# Substitutions in a nanobody against a bAvd-like protein

The target is a bAvd-like domain-containing protein from Eubacterium.

Target sequence: MTESRTLQKIKDMIAYANKALLHFPKIERGGMVQEIKQSMYHLLRLCIQCDQKFYKKNTLQEMSTEKEYIQSLIGIAANRDHKYLDMKKYEIWSNYLVEIGKLIGARMRAESKKS

Starting nanobody, numbered sequentially along its chain: QVQLVESGGGLVQAGGSLRLSCAVSGRTSSSLLIGWFRQAPGKEREFVAGISWSGGSTYVADSAKGRFTISRDNAKNSVYLQMDSLKPEDTALYYCAALPVFLSRPPTDEEWYLYWGQGTQVTVSS

Here is the predicted structure of the unmutated complex.
């Protein structure tokens, strides 16, 4: 079975993120780094579940929420006071999240057509 | 996920031309940026040129401007680097690299690219 486009994009984002997270301070390994990783892995699990279900509405909604949470966390990491993530890396990571959001949205629209 | 294979390298006289190819496979998304990088012996790898697959937007480094042209052939899933007016200073191992996300302009920092080819050698004799 071919992986969904959504799953592949999430995997690509995680690969990028693991590189970017190496530059975070050691004190954050059990804090913000752990939180971001756990959220990305949870999004990955939700996507696998979504790919296996016929009725996907609740899982797609959870994916949307998780994606927004990741967006918020990297925004905090990039803000002026923390500076854990430079603006170029933030832009790339945000673009992965935008594309994931578009894919989730397309699937939500398809799901709304099911009776 | 993305596999890249470079070809077209070789030995050429100064002032000559070469066309490098980057064959792209394993792709499942239309969003893709391809960059060409080069590394001369003992030097850091540097950006040469890049192209956005969907938008056709290109960018060429100052050292290659006016001499190198980047293009794509979607039917063959390939990106080409046309190198004209070659100089001995262009001697290097040339790599293609992929960033599987949409950006309006190809980034120039190699850190941004996720997938890399093995490289093709270009040697320009004086």

Every structure and every gain, loss or tie described here is computed rather than measured.

## p.Leu99Ile

Think of p.Leu99Ile as a large downgrade to predicted binding. Leu99, in the nanobody's CDR3 loop, only grazes the target's Ile92 and Tyr96, yet the mutant cannot be placed reliably on the target. Isoleucine branches closer to the backbone, which may disturb the loop's shape.

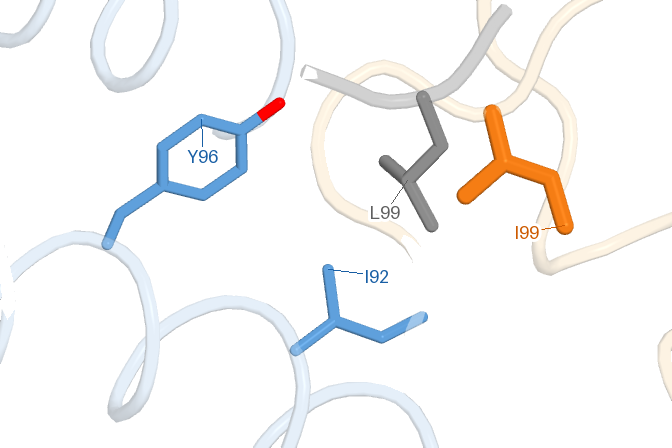
The p.Leu99Ile site beside target Ile92 and Tyr96, with the old side chain gray, the new one orange and target residues blue. Only one of the repeated predictions is pictured each time, with dashes for its possible hydrogen bonds; some don't hold up in repeat predictions, and the text doesn't count them.

## p.Trp112Tyr

The p.Trp112Tyr mutant shows better predicted binding and becomes the working design. Both aromatic side chains at this CDR3 position rest against the target's Lys88 and Ile92, so the contacts alone do not explain the gain.

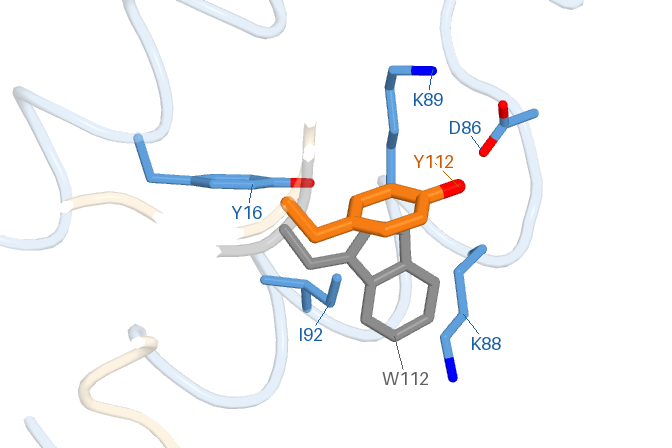
The p.Trp112Tyr site with target Tyr16, Asp86, Lys88, Lys89 and Ile92.

## p.Arg105Ile

The computed binding call for p.Arg105Ile is a heavy loss. Arg105 in CDR3 makes no lasting contact with the target, but isoleucine here leaves the nanobody without a dependable pose. A branched, hydrophobic residue may change how the loop folds.

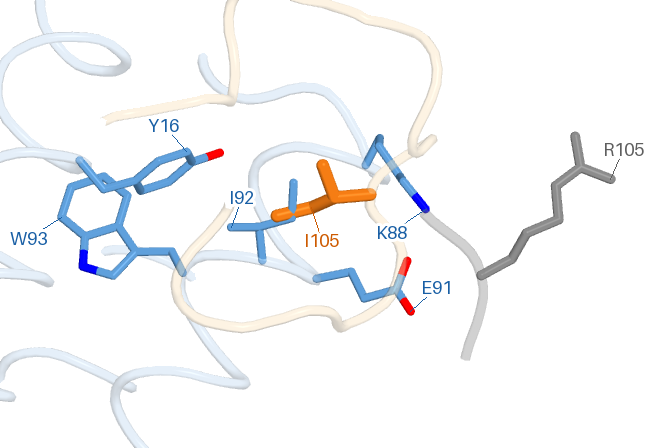
The p.Arg105Ile mutant laid onto the earlier pose, with target Tyr16, Lys88, Glu91, Ile92 and Trp93.

## p.Val101Leu, p.Phe102Arg and p.Glu111Asp

With p.Val101Leu, p.Phe102Arg and p.Glu111Asp together in CDR3, the modelled bond with the target is stronger than in the working design. Leu101 keeps valine's contacts with target Asn95 and Tyr96 and also reaches Glu99. Arg102 lies against target Glu99 and retains the backbone hydrogen bond to it, though it loses the one to Asn95 and sits near the like-charged target Arg5. Asp111 forms a salt bridge with target Lys88, replacing glutamate's bridge to Lys89 and backbone hydrogen bond to Lys19.

The pose shifts as well. The nanobody's Asp109 gains its own salt bridge to target Lys88, while its Ser31 lets go of target Glu99 and its Leu103 leaves target Glu91 and Ile92. All three substitutions carry forward, and this mutant alone cannot divide the credit.

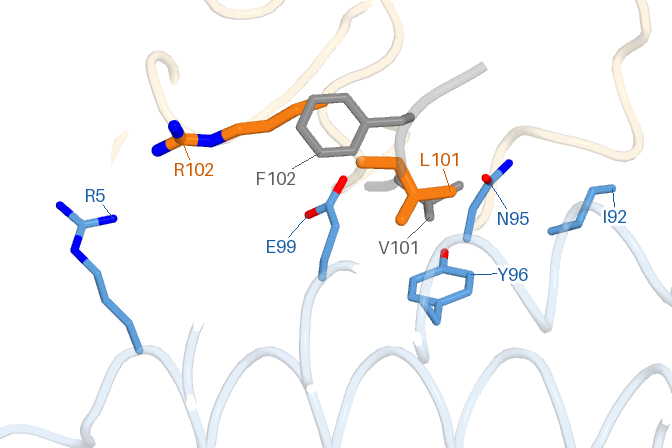
The p.Val101Leu and p.Phe102Arg sites with target Arg5, Ile92, Asn95, Tyr96 and Glu99.

## p.Leu114Ile

Benchmarked against the working design, p.Leu114Ile ranks lower for predicted binding. Leu114 in CDR3 nestles against target Asp12, Ala15 and Tyr16. Isoleucine loses Ala15, suggesting that its branching fits this helix less well, and a new backbone hydrogen bond from nanobody Tyr113 to target Lys19 does not make up the difference.

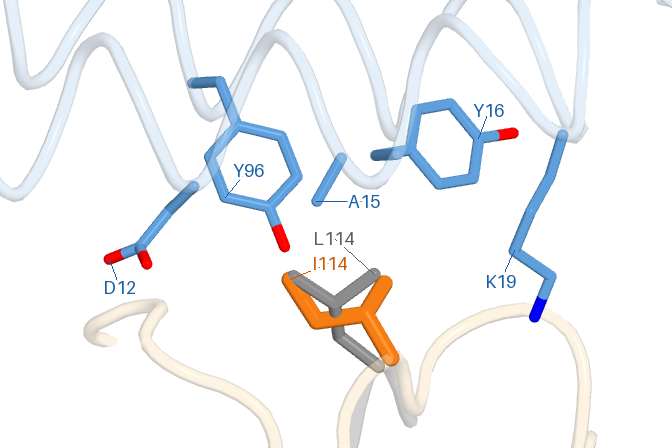
The p.Leu114Ile site with target Asp12, Ala15, Tyr16, Lys19 and Tyr96.

## p.Asp109Ile, p.Asp111Glu and p.Tyr112Trp

Think of p.Asp109Ile, p.Asp111Glu and p.Tyr112Trp together as a major downgrade to expected binding. In the working design, both aspartates pair with target Lys88 and Tyr112 touches target Ile92, whereas the mutant has no trustworthy pose. Removing one acid and lengthening the other could undo the grip on Lys88, but no single substitution can be blamed from this result.

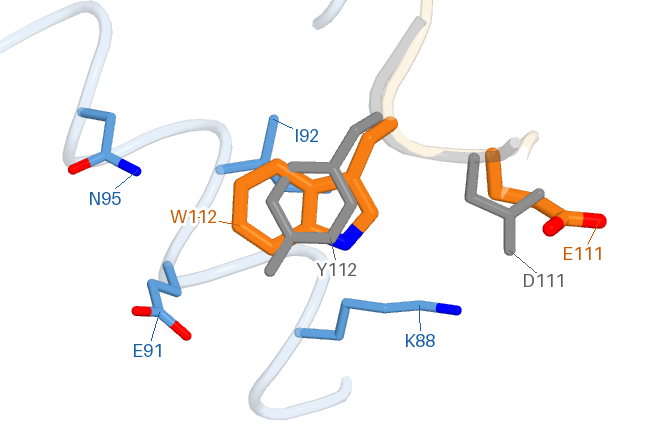
The p.Tyr112Trp and p.Asp111Glu sites laid onto the earlier pose, with target Lys88, Glu91, Ile92 and Asn95.

## p.Tyr112Trp

The p.Tyr112Trp mutant shows better predicted binding and is the new working design. Tyrosine touches only target Ile92, while the larger tryptophan spans Glu91, Ile92 and Asn95. This reverses the earlier preference, probably because the shifted pose offers the ring a different surface. It also points to the acidic positions as the trouble in the preceding mutant.

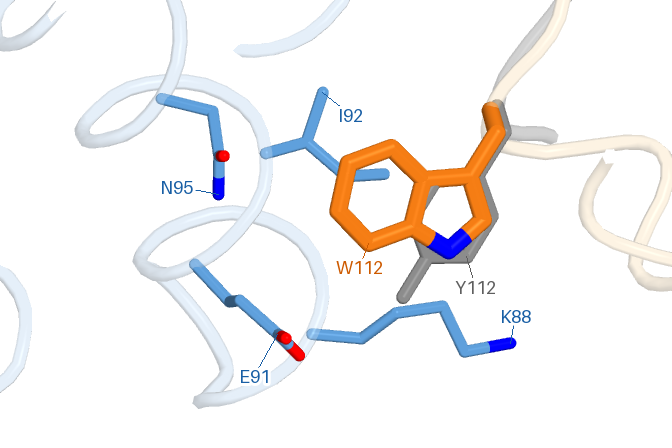
The p.Tyr112Trp site with target Lys88, Glu91, Ile92 and Asn95.

## p.Asp111Leu

The predicted binding call for p.Asp111Leu is a large loss. Leucine has roughly aspartate's shape without its charge, and it makes no stable target contact. The pose moves, and nanobody positions 109 and 111 both lose their salt bridges to target Lys88, suggesting that this charge cluster anchors the loop.

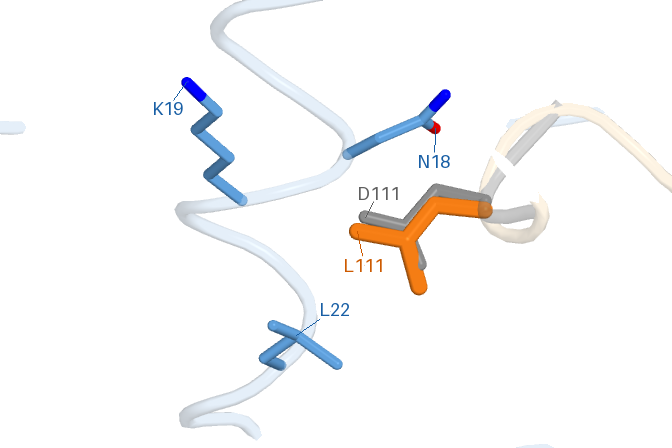
The p.Asp111Leu site, with the old binder laid onto the new pose near target Asn18, Lys19 and Leu22.

## p.Trp112His

In the p.Trp112His mutant, the modelled bond with the target is weaker than in the working design. Histidine hydrogen-bonds to target Tyr16 and touches Lys88 and Ile92, but gives up Glu91 and Asn95. Nanobody Asp109 also loses its salt bridge. New contacts elsewhere, including backbone hydrogen bonds to target Lys19, apparently cannot compensate.

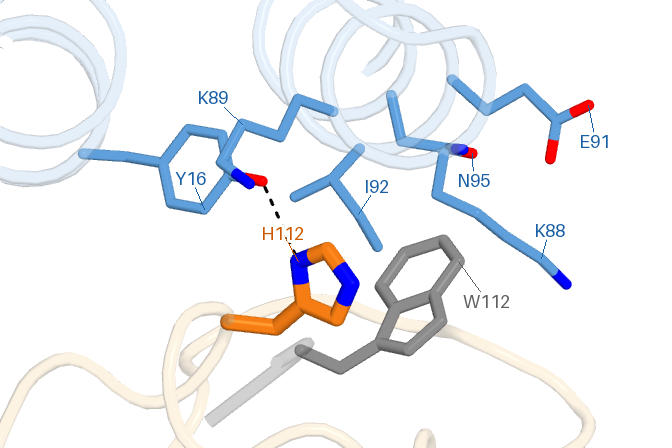
The p.Trp112His site with target Tyr16, Lys88, Glu91, Ile92 and Asn95.

## p.Leu101Phe

Set against the working design, p.Leu101Phe ranks far lower for computed binding. Phenylalanine meets the same target residues as leucine: Asn95, Tyr96 and Glu99. Its neighbours in the nanobody suffer, however, as Pro100 loses target Tyr96 and Arg102 loses its hold on target Glu99. The bulky ring may prop this stretch of loop away from the helix.

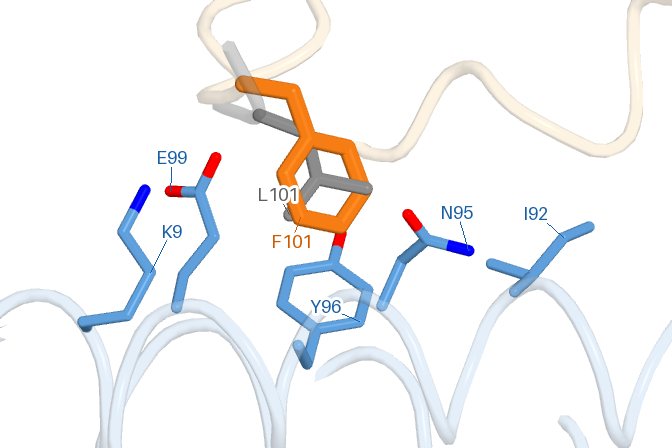
The p.Leu101Phe site with target Lys9, Ile92, Asn95, Tyr96 and Glu99.

## p.Leu101Val

Think of p.Leu101Val, a return to the starting residue, as a steep downgrade to predicted binding. Valine still touches target Asn95, Tyr96 and Glu99, so the contacts offer no clear cause, though the shorter side chain may fill the space less snugly. This reversion isolates one member of the earlier trio and shows that leucine matters in the current design.

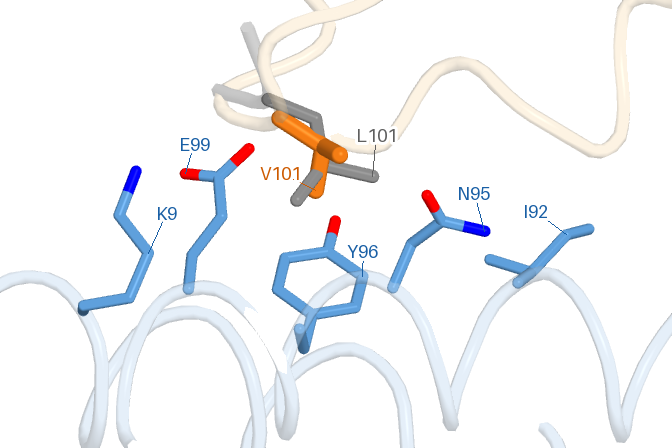
The p.Leu101Val site with target Lys9, Ile92, Asn95, Tyr96 and Glu99.

## p.Leu114Gln

The p.Leu114Gln mutant shows much poorer predicted binding. Glutamine stays against target Ala15 and Tyr16 and adds hydrogen bonds to Tyr96 and the backbone of Asp12 and Tyr16, while nanobody Asp109 loses its packing against target Lys88. Burying an amide means stripping away its water, a cost the new bonds may not repay.

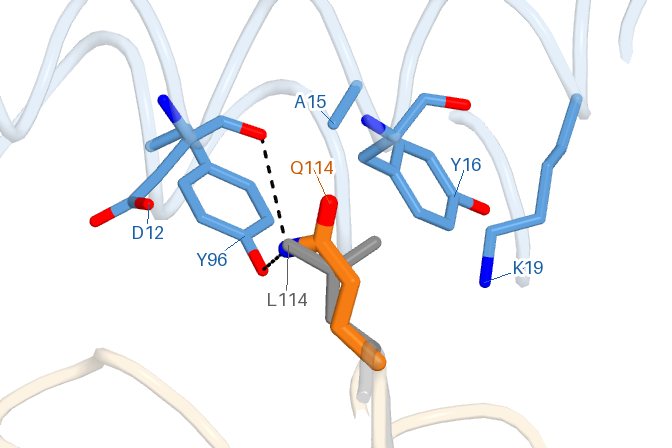
The p.Leu114Gln site with target Asp12, Ala15, Tyr16, Lys19 and Tyr96.

## p.Arg105Lys

The computed binding call for p.Arg105Lys is essentially no change, and the working design keeps arginine. Neither side chain holds a steady contact with the target. Given the isoleucine result, the loop seems to prefer something flexible and charged here.

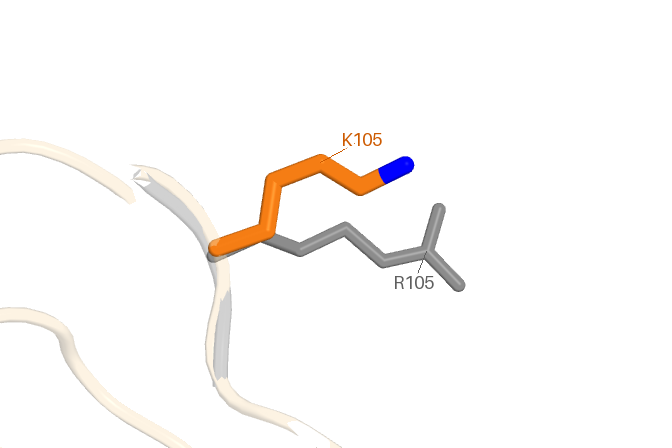
The p.Arg105Lys site, with no target residue near enough to draw.

## p.Leu114Gly

In the p.Leu114Gly mutant, the bond with the target is predicted to be far weaker than in the working design. Position 114 loses target Asp12, Ala15, Tyr16 and Lys19, and merely brushes Phe54 and Tyr55 instead. Glycine removes the hydrophobic side chain and loosens the backbone, either of which could unseat the loop.

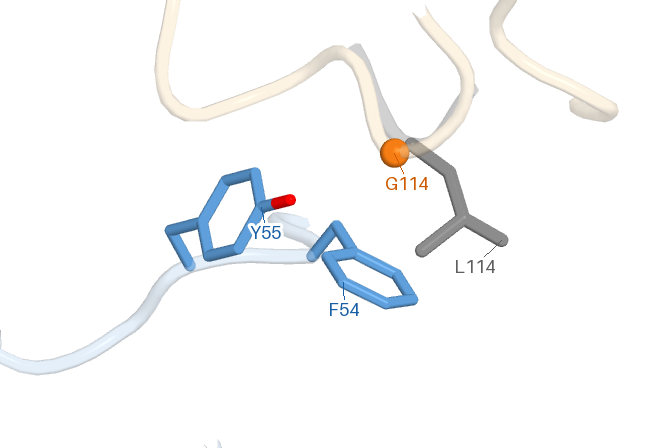
The p.Leu114Gly site, with the old binder laid onto the new pose near target Phe54 and Tyr55.

## p.Leu114Pro

Benchmarked against the working design, p.Leu114Pro ranks much lower for modelled binding. Proline only skims target Lys19 and Tyr96, losing leucine's packing and its backbone hydrogen bond to Lys19. Nanobody Pro100 also parts from target Tyr96. The new ring probably lacks the reach and restricts the backbone too tightly.

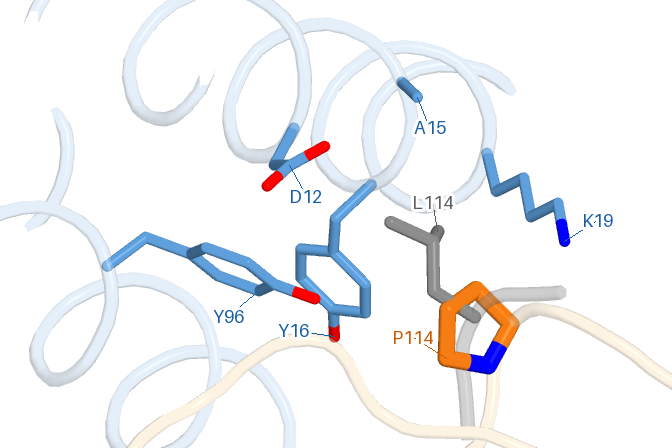
The p.Leu114Pro site with target Asp12, Ala15, Tyr16, Lys19 and Tyr96.

## p.Leu101Thr

Think of p.Leu101Thr as a large downgrade to expected binding. Threonine trades leucine's packing for a hydrogen bond to target Glu99. Nanobody Arg27 picks up target Gln8, but Pro100 and Asp109 lose their packing against the target's Tyr96 and Lys88, respectively. A small polar residue seems unable to fill this site.

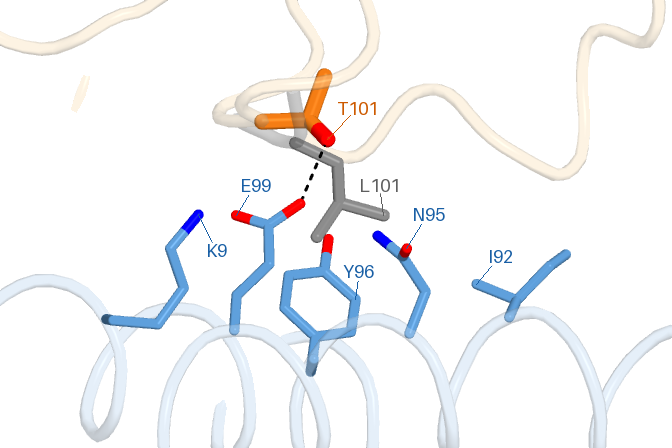
The p.Leu101Thr site with target Lys9, Ile92, Asn95, Tyr96 and Glu99.

## The final design

The best design overall carries p.Val101Leu, p.Phe102Arg and p.Glu111Asp, with position 112 back at its original tryptophan. Its predicted binding is far better than the starting nanobody's, and its interface is modelled with confidence.

Final sequence: QVQLVESGGGLVQAGGSLRLSCAVSGRTSSSLLIGWFRQAPGKEREFVAGISWSGGSTYVADSAKGRFTISRDNAKNSVYLQMDSLKPEDTALYYCAALPLRLSRPPTDEDWYLYWGQGTQVTVSS

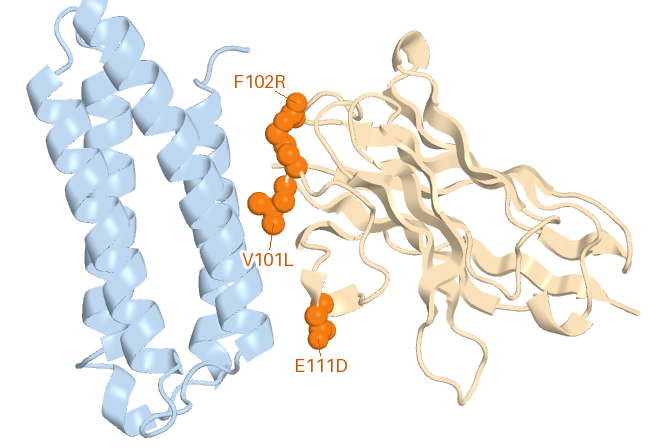
The whole final complex, with the target pale blue, the nanobody pale orange and side chains that differ from the start as orange spheres.

## What this target wants from a binder

The predictions favor a CDR3 that combines closely fitted hydrophobic side chains with an acidic anchor. Leucine is preferred at binder position 101, against target Asn95, Tyr96 and Glu99, and at 114, against target Asp12, Ala15 and Tyr16. Aspartates at 109 and 111 pair with target Lys88. In that pose, tryptophan at 112 covers target Glu91, Ile92 and Asn95 and outperforms smaller rings.

Around this core, the binder's Pro100 and Arg102 make backbone hydrogen bonds to target Lys9 and Glu99, respectively, and its Arg27 and Tyr115 engage target Asp12, although none of these is tested alone.

The predictions argue against smaller, bulkier or polar replacements for either interface leucine, even when they add hydrogen bonds, and against removing the charge at 111. They also disfavor isoleucine at 99, 105 and 114. Even where the loop scarcely meets the target, they favor keeping leucine at 99 and arginine or lysine at 105.